Substitutions in a minibinder against a DUF3291 domain-containing protein

The target is a DUF3291 domain-containing protein, with this sequence: MTFISVTRLRLRSIRHLPGFAWFAVRSRNQASGAAGFRGGAVLADRRWTFWTVTAWDNRDSMRDYMTTGPHRSVMPRLAAWCDEASIVHWDQAHAELPTWAEADRRMRTEGRPSKVHRPGEHHAALSFPPPRETGAAPIMPAGRAKA

The starting design is an 80-residue minibinder: DESFFEDDDELEDFLKELKNLSPSEKEQLKEALSMMKSAYEFFAETDDDDDDADDYAEFKKYMAKVFSKIYKVLYENEEQ

Here is the predicted structure of the unmutated complex.
Amino acid sequence: MTFISVTRLRLRSIRHLPGFAWFAVRSRNQASGAAGFRGGAVLADRRWTFWTVTAWDNRDSMRDYMTTGPHRSVMPRLAAWCDEASIVHWDQAHAELPTWAEADRRMRTEGRPSKVHRPGEHHAALSFPPPRETGAAPIMPAGRAKA
Amino acid sequence: DESFFEDDDELEDFLKELKNLSPSEKEQLKEALSMMKSAYEFFAETDDDDDDADDYAEFKKYMAKVFSKIYKVLYENEEQ
Repeated sequence: MTFISVTRLRLRSIRHLPGFAWFAVRSRNQASGAAGFRGGAVLADRRWTFWTVTAWDNRDSMRDYMTTGPHRSVMPRLAAWCDEASIVHWDQAHAELPTWAEADRRMRTEGRPSKVHRPGEHHAALSFPPPRETGAAPIMPAGRAKA
Repeated sequence: DESFFEDDDELEDFLKELKNLSPSEKEQLKEALSMMKSAYEFFAETDDDDDDADDYAEFKKYMAKVFSKIYKVLYENEEQ
């Protein structure tokens, strides 16, 4: 079983891009070294929107990642930076990452909006346009520290 | 449109986080710069949204300022 997590974040203004990009890289590096991480990808889309998919051994591994380190530290700022934020998770029997079309379909049908301070027009209903299908950058498991 | 420049507190806060970076953190900043450039180039390719034309012009000005400041952080001590 592979646990899939997908997030979609849209910045409400480009002025937030430097701070967002800085924490996104720190969070990506955190994921690369996290226990149970199997890989992922990040897609930059129109209107300074960013999709992230990550694959994990199980839900607990993903939850540990989200609730510690740089990712935990950025969560309050995401609510201020974004006017659209949503997340979806699922288990699947195969190890392949979903396509962006599958990620989008899952987000619209099973996803939930996250808290944002100033929600945009498409936030609550997840009525955003579908993502581009090319241009993603992979997130690979990095060298692992062994205890 | 003037709101792009009316609140520079966000940029100042970001720049304060870039003080005293370790070598490892400088490598992470290079990755963040690459991400920002990719987003910038993506916007340059997707100009079919007329409602965002003014934001695009201000976006270019803002990002040029940001890139200049990040380059100083990364390469100010590299003499050549």

Every structure and binding outcome here is a computed prediction, and none has been measured.

The first variant makes the binder substitution D48->E, which is predicted to be inconsequential for binding. This position sits in a loop, and neither aspartate nor the longer glutamate keeps a lasting contact with the target. The charge is also unchanged, so the target probably sees little difference. The starting design stays in place.

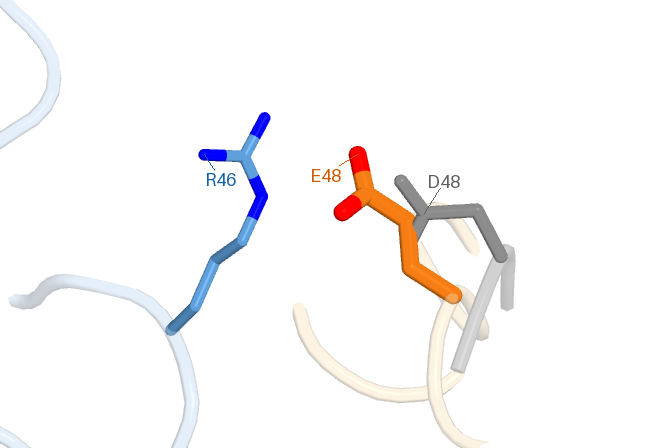
D48->E on the binder, with the old side chain in gray, the new one in orange and the target's R46 in blue. Throughout, dashed lines are the polar contacts of just the one model drawn; only those that persist from model to model count as bonds in the text.

With Q28->L, in the binder's second helix, the modelled interface is better than that of the starting design. Glutamine rests against the target's W22 and V25, while leucine rests against the target's W22 and N29. Trading a polar amide for a hydrocarbon plausibly suits the broad tryptophan ring, since leucine gives up no hydrogen bonds to water when it is covered. Q28->L is carried forward.

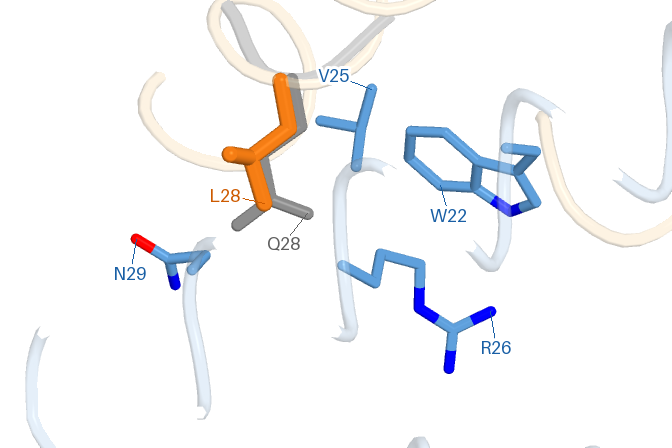
Q28->L on the binder, with the target's W22, V25, R26 and N29.

The model says A32->I greatly weakens the interface. Alanine, also in the binder's second helix, tucks its methyl group against the target's W22 and V25. With isoleucine the binder cannot be placed reliably, so there are no new contacts to read. The likely explanation is that the helices approach too closely here to admit a larger, branched side chain. Alanine stays.

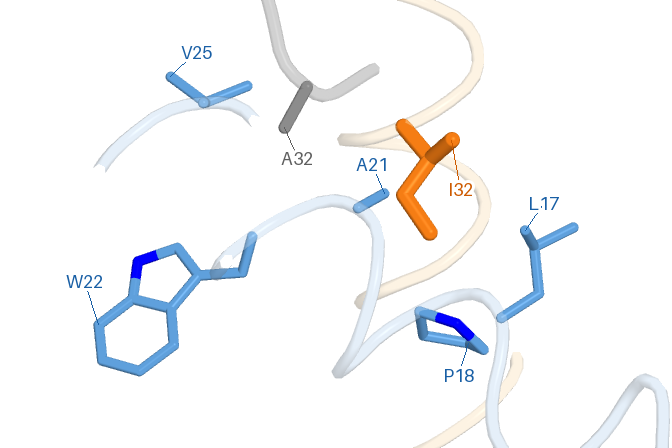
A32->I on the binder, with the target's L17, P18, A21, W22 and V25.

According to the structural model, M35->F and T46->D together leave binding about the same. Both lie in the binder's second helix. Methionine touches the target's F20, A21, A24 and F50, and phenylalanine keeps all of these but A24. Aspartate settles against the target's R46, which threonine only grazed, while the binder's D7 loses its salt bridge to the target's R15. These changes may cancel, or each may matter little. Neither substitution is kept.

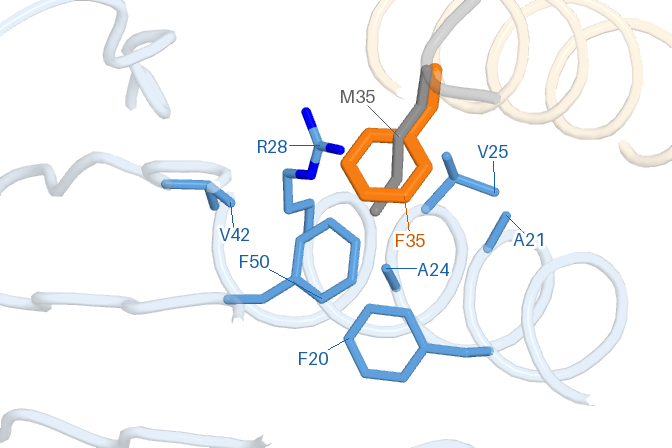
M35->F on the binder, with target residues including F20, A21, A24 and F50.

E10->D, in the binder's first helix, is expected to make little difference to binding. Glutamate hydrogen bonds to the target's H16 and W81 and also lies against that histidine. The shorter aspartate retains only the hydrogen bond to H16, and elsewhere the binder's M63 gains contact with the target's P18. The bond to the target's W81 therefore seems dispensable, but with nothing gained overall, glutamate remains.

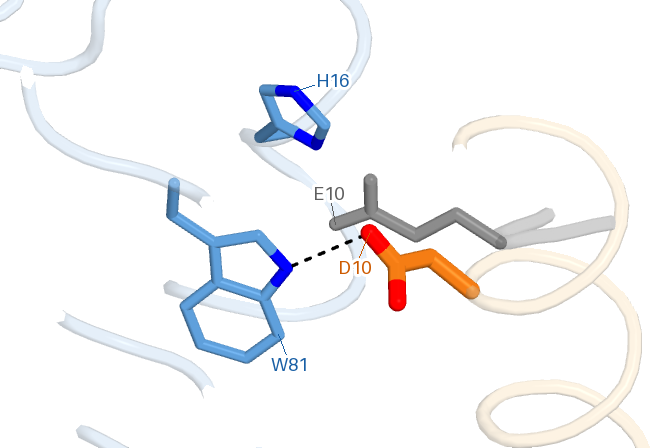
E10->D on the binder, with the target's H16 and W81.

For E17->S, the predicted interface is about as good as that of the best design so far. From the binder's first helix, glutamate touches and hydrogen bonds to the target's W22 and forms salt bridges with the target's R26 and R77. Serine keeps just the hydrogen bond. Surface salt bridges compete with water and often contribute little, which may be why their loss is tolerated. The substitution is not adopted.

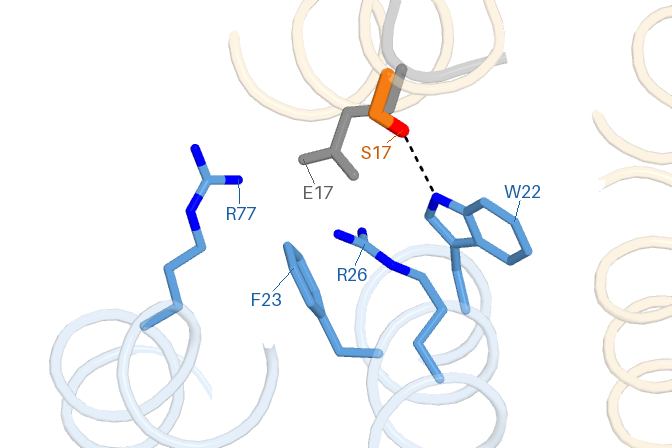
E17->S on the binder, with the target's W22, F23, R26 and R77.

Pairing L29->I with E31->D in the binder's second helix sharply weakens the modelled interface. Isoleucine still meets the target's W22, and aspartate keeps contact with the target's V25 while adding a salt bridge to its R28. The losses appear along the binder's first helix: D7 and E17 lose salt bridges to the target's R15 and R77 respectively, and the binder's E10 no longer lies against the target's H16. Isoleucine branches close to the backbone and aspartate is a poor helix former, so either could disturb how the helices sit. The variant cannot separate them, and both are dropped.

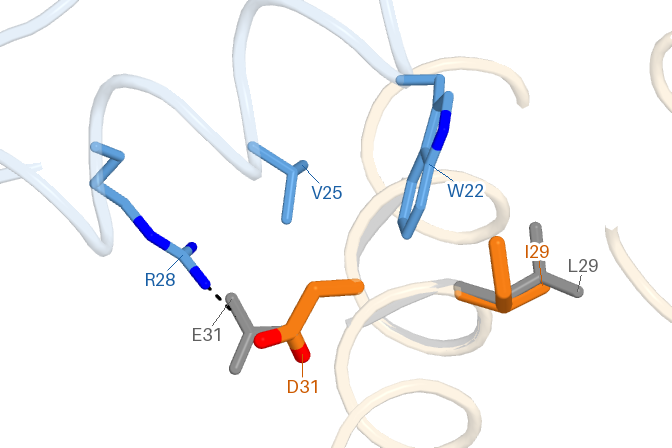
L29->I and E31->D on the binder, with the target's W22, V25 and R28.

In the structural model, F59->Y increases binding. Both rings reach from the binder's third helix to the target's I14 and W48, and with tyrosine present the binder's M63 also touches that isoleucine. The hydroxyl makes no identified hydrogen bond to the target, so the benefit may come from a snugger fit around the target's I14. F59->Y joins Q28->L in the best design so far.

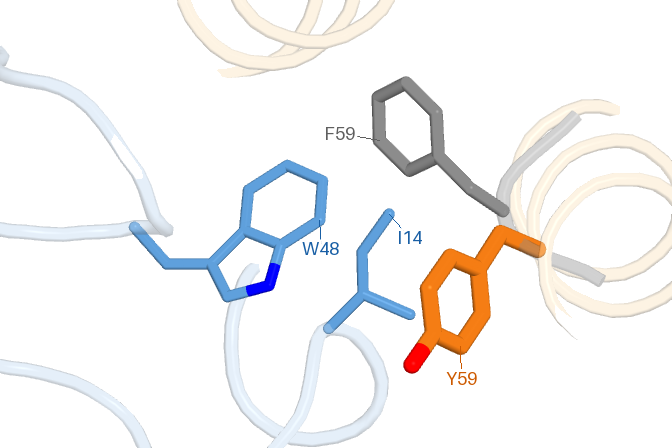
F59->Y on the binder, with the target's I14 and W48.

L29->F is predicted to be harmful to binding. Phenylalanine touches the target's W22 as leucine does, but the binder's E17 loses its hydrogen bond to that tryptophan and the binder's L18 loses contact with it. The binder's L28 also moves from the target's N29 to its V25. The larger ring appears to keep its own contact at its neighbors' expense, and leucine is retained.

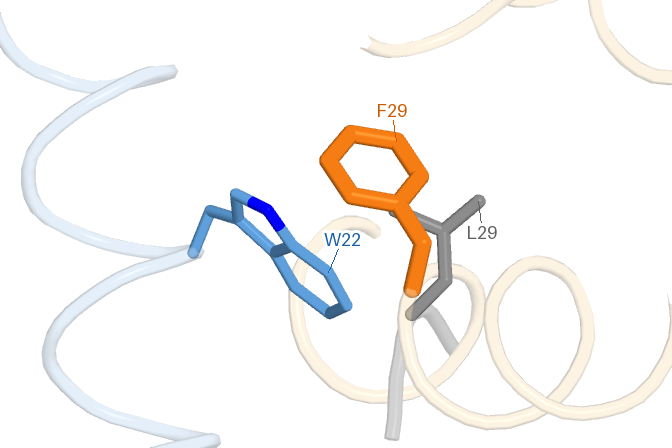
L29->F on the binder, with the target's W22.

With D13->N, the computed interface roughly matches that of the best design so far. The substitution removes a negative charge from the binder's first helix while preserving the side chain's size. Neither residue engages the target consistently, which fits the lack of effect. The design is left as it is.

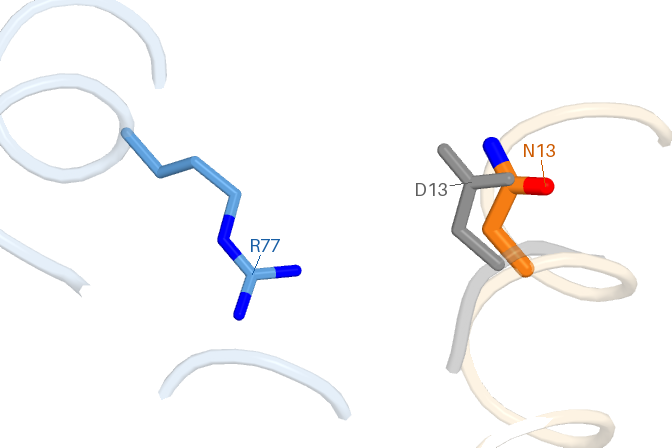
D13->N on the binder, with the target's R77.

The model says E25->R severely weakens the interface. Glutamate, in the binder's second helix, only brushes the target's W22, yet the arginine variant has no dependable bound arrangement. Reversing the charge near the target's R26 could cause repulsion, although the contacts alone do not explain so large an effect. Glutamate stays.

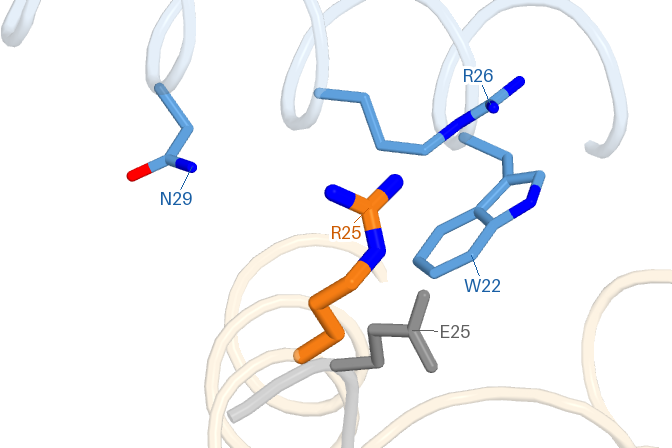
E25->R on the binder, overlaid on the earlier design's pose, with the target's W22, R26 and N29.

According to the structural model, L18->S decreases binding by a wide margin. Leucine extends from the binder's first helix to the target's W22, whereas serine holds no lasting contact. Along the same helix, E10 and E17 lose hydrogen bonds to the target's H16 and W22 respectively, and the binder's F14 leaves the target's P18. New contacts from the binder's D7 and T46 to the target's H16 and R46 do not compensate. Leucine's hydrophobic bulk probably helps seat the whole helix, and it is kept.

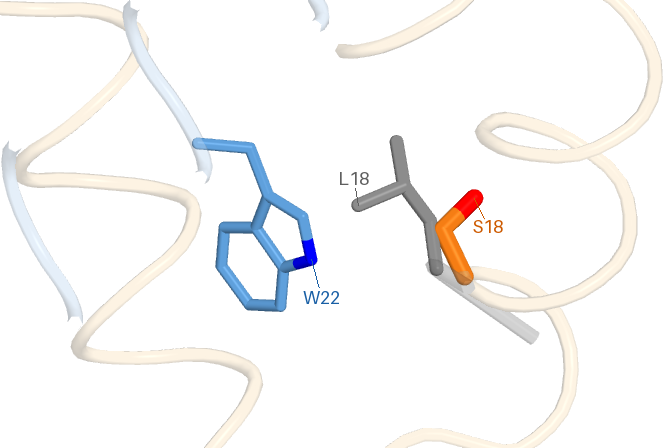
L18->S on the binder, with the target's W22.

E25->F is expected to be very harmful to binding. In place of glutamate's glancing contact with the target's W22, phenylalanine yields no trustworthy placement of the binder at all. Since phenylalanine is neutral, charge repulsion cannot account for both this result and the arginine one. Both substitutions remove a negative charge and add bulk, and either feature might be responsible. This variant is set aside.

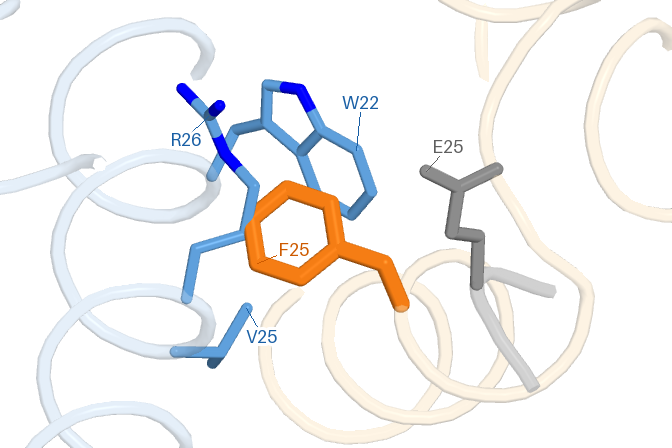
E25->F on the binder, overlaid on the earlier design's pose, with the target's W22, V25 and R26.

For F14->Y, the predicted interface is worse than that of the best design so far. Phenylalanine in the binder's first helix lies against the target's P18 and W22. Tyrosine keeps both and adds the target's G19, so lost contacts do not explain the decline. One possibility is that the hydroxyl is shielded from water without finding a hydrogen bond partner. Phenylalanine remains.

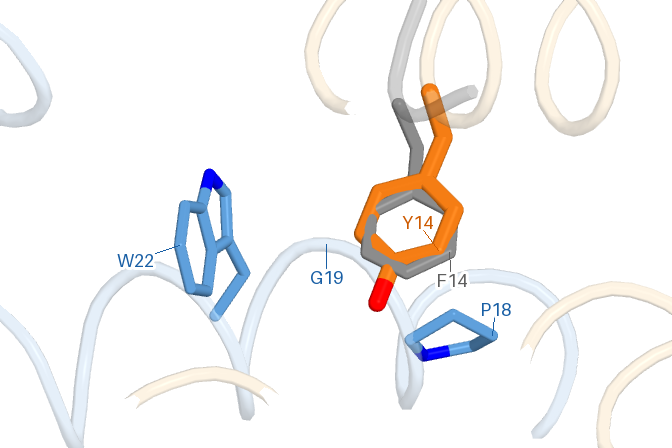
F14->Y on the binder, with the target's P18, G19 and W22.

Made on its own, M35->F leaves the modelled interface about as strong as before. As in the earlier paired variant, the ring preserves methionine's contacts with the target's F20, A21 and F50 and gives up the target's A24. This hydrophobic patch seems to accept either a flexible chain or a flat ring. The best design so far keeps methionine.

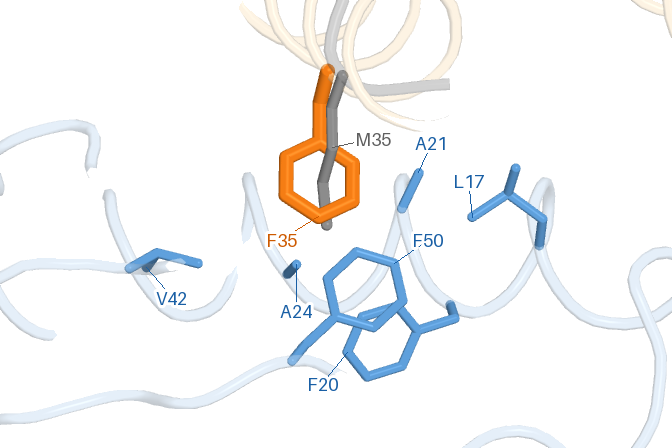
M35->F on the binder, with the target's L17, F20, A21, A24, V42 and F50.

In the structural model, F43->Y and D49->G together increase binding. Tyrosine in the binder's second helix leans on the target's W48, just as phenylalanine did, and the binder's loop position 49 has no persistent target contact before or after. Tyrosine may suit a partly exposed site, or glycine may let the loop adopt a more comfortable shape. The contacts do not settle it, and neither substitution is tested alone. Both are carried forward.

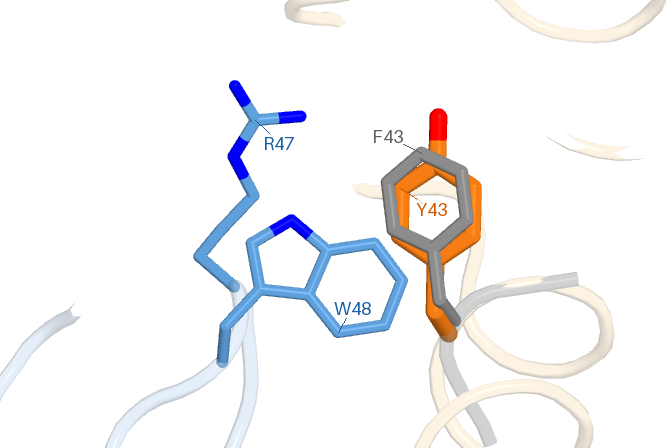
F43->Y on the binder, with the target's R47 and W48.

On this updated design, L29->F is predicted to do substantial harm to binding. Phenylalanine again preserves contact with the target's W22, while the binder's E17 and L18 stop resting against that ring. The binder's L28 picks up the target's V25, but the binder's Y62 loses its hydrogen bond to the backbone of the target's R15. The repeated loss at the binder's L18 supports the idea of crowding around the tryptophan. Leucine stays.

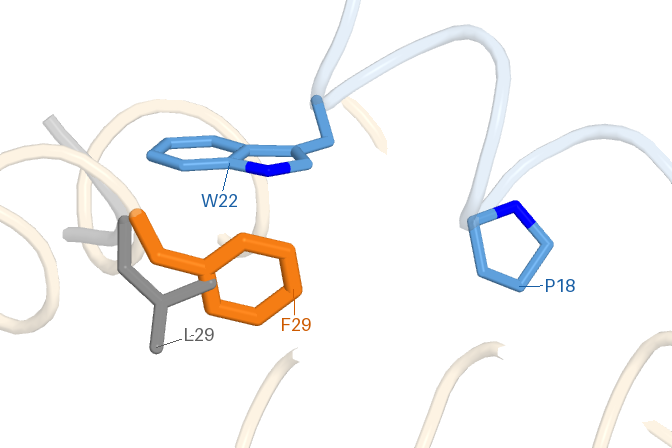
L29->F on the binder, with the target's P18 and W22.

With M35->L, the computed interface is on a par with that of the best design so far. Leucine holds on to the target's A21 and F50 but lacks methionine's reach to the target's F20 and A24. Together with the phenylalanine results, this suggests that the patch tolerates several hydrophobic shapes. Methionine is retained.

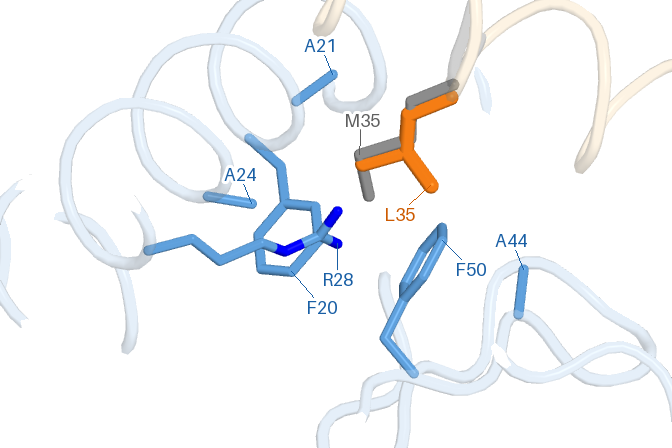
M35->L on the binder, with target residues including F20, A21, A24 and F50.

The model says L29->F combined with F67->H greatly weakens the interface. The binder shifts on the target, and the new phenylalanine touches the target's A21 and V25 as well as its W22. The binder's L28, Y40 and Y43 gain contacts with the target's V25, W48 and R46 respectively. However, the binder's L18 and L28 both leave the target's W22, and the binder's E10 no longer lies against the target's H16. Position 67, in the binder's third helix, has no regular target contact with either side chain. L29->F alone is already very damaging in this design, so the histidine's share is unknown. Neither is kept.

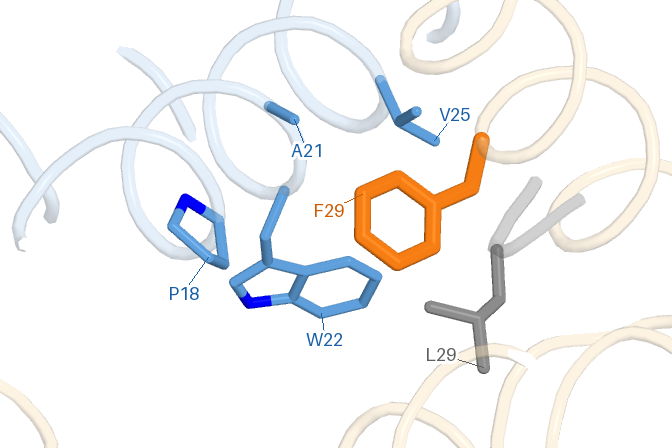
L29->F on the binder, with the target's P18, A21, W22 and V25.

The best design overall carries Q28->L, F43->Y, D49->G and F59->Y. It is predicted to bind far better than the starting design, and its interface is modelled with confidence. Its sequence is: DESFFEDDDELEDFLKELKNLSPSEKELLKEALSMMKSAYEFYAETDDGDDDADDYAEYKKYMAKVFSKIYKVLYENEEQ

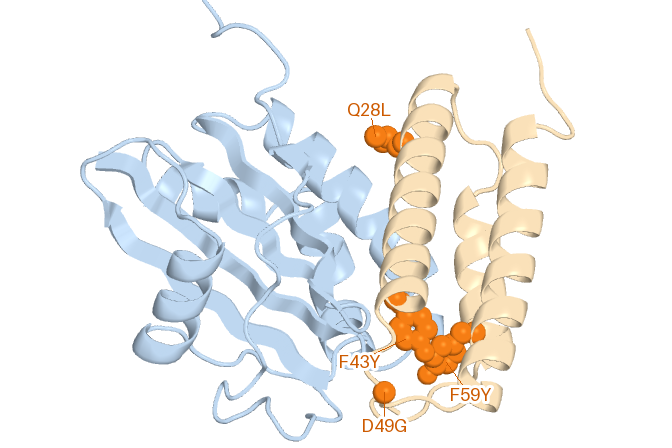
The whole final complex, with the target in pale blue, the binder in pale orange and the side chains that differ from the start as orange spheres.

Above all, the predictions favor a close hydrophobic fit around the target's W22, supplied by the binder's F14, L18, L21, L28, L29 and A32. On the binder, they prefer leucine to glutamine at 28 and to serine at 18, a small alanine to isoleucine at 32, and leucine to phenylalanine at 29. Position 14 does better without a hydroxyl. The binder's E25 is also worth preserving despite its slight contact, since both bulkier, nonacidic replacements fare badly.

Around the target's I14 and W48, the predictions favor aromatic binder residues: tyrosine at 59, and tyrosine at 43 when accompanied by glycine at 49. The binder's M36, Y62, M63 and V66 cover the neighboring stretch that includes the target's L17 and P18, though no variant tests them. Binder position 35, facing the target's A21 and F50, accepts methionine, leucine or phenylalanine.

The polar contacts at binder positions 10 and 17 look more forgiving, as each tolerates a shorter side chain that keeps its hydrogen bond, to the target's H16 and W22 respectively. The changes to avoid, on these predictions, are the pairing of L29->I with E31->D and those that crowd the target's W22 or strip away its hydrophobic cover, even when they bring new contacts elsewhere.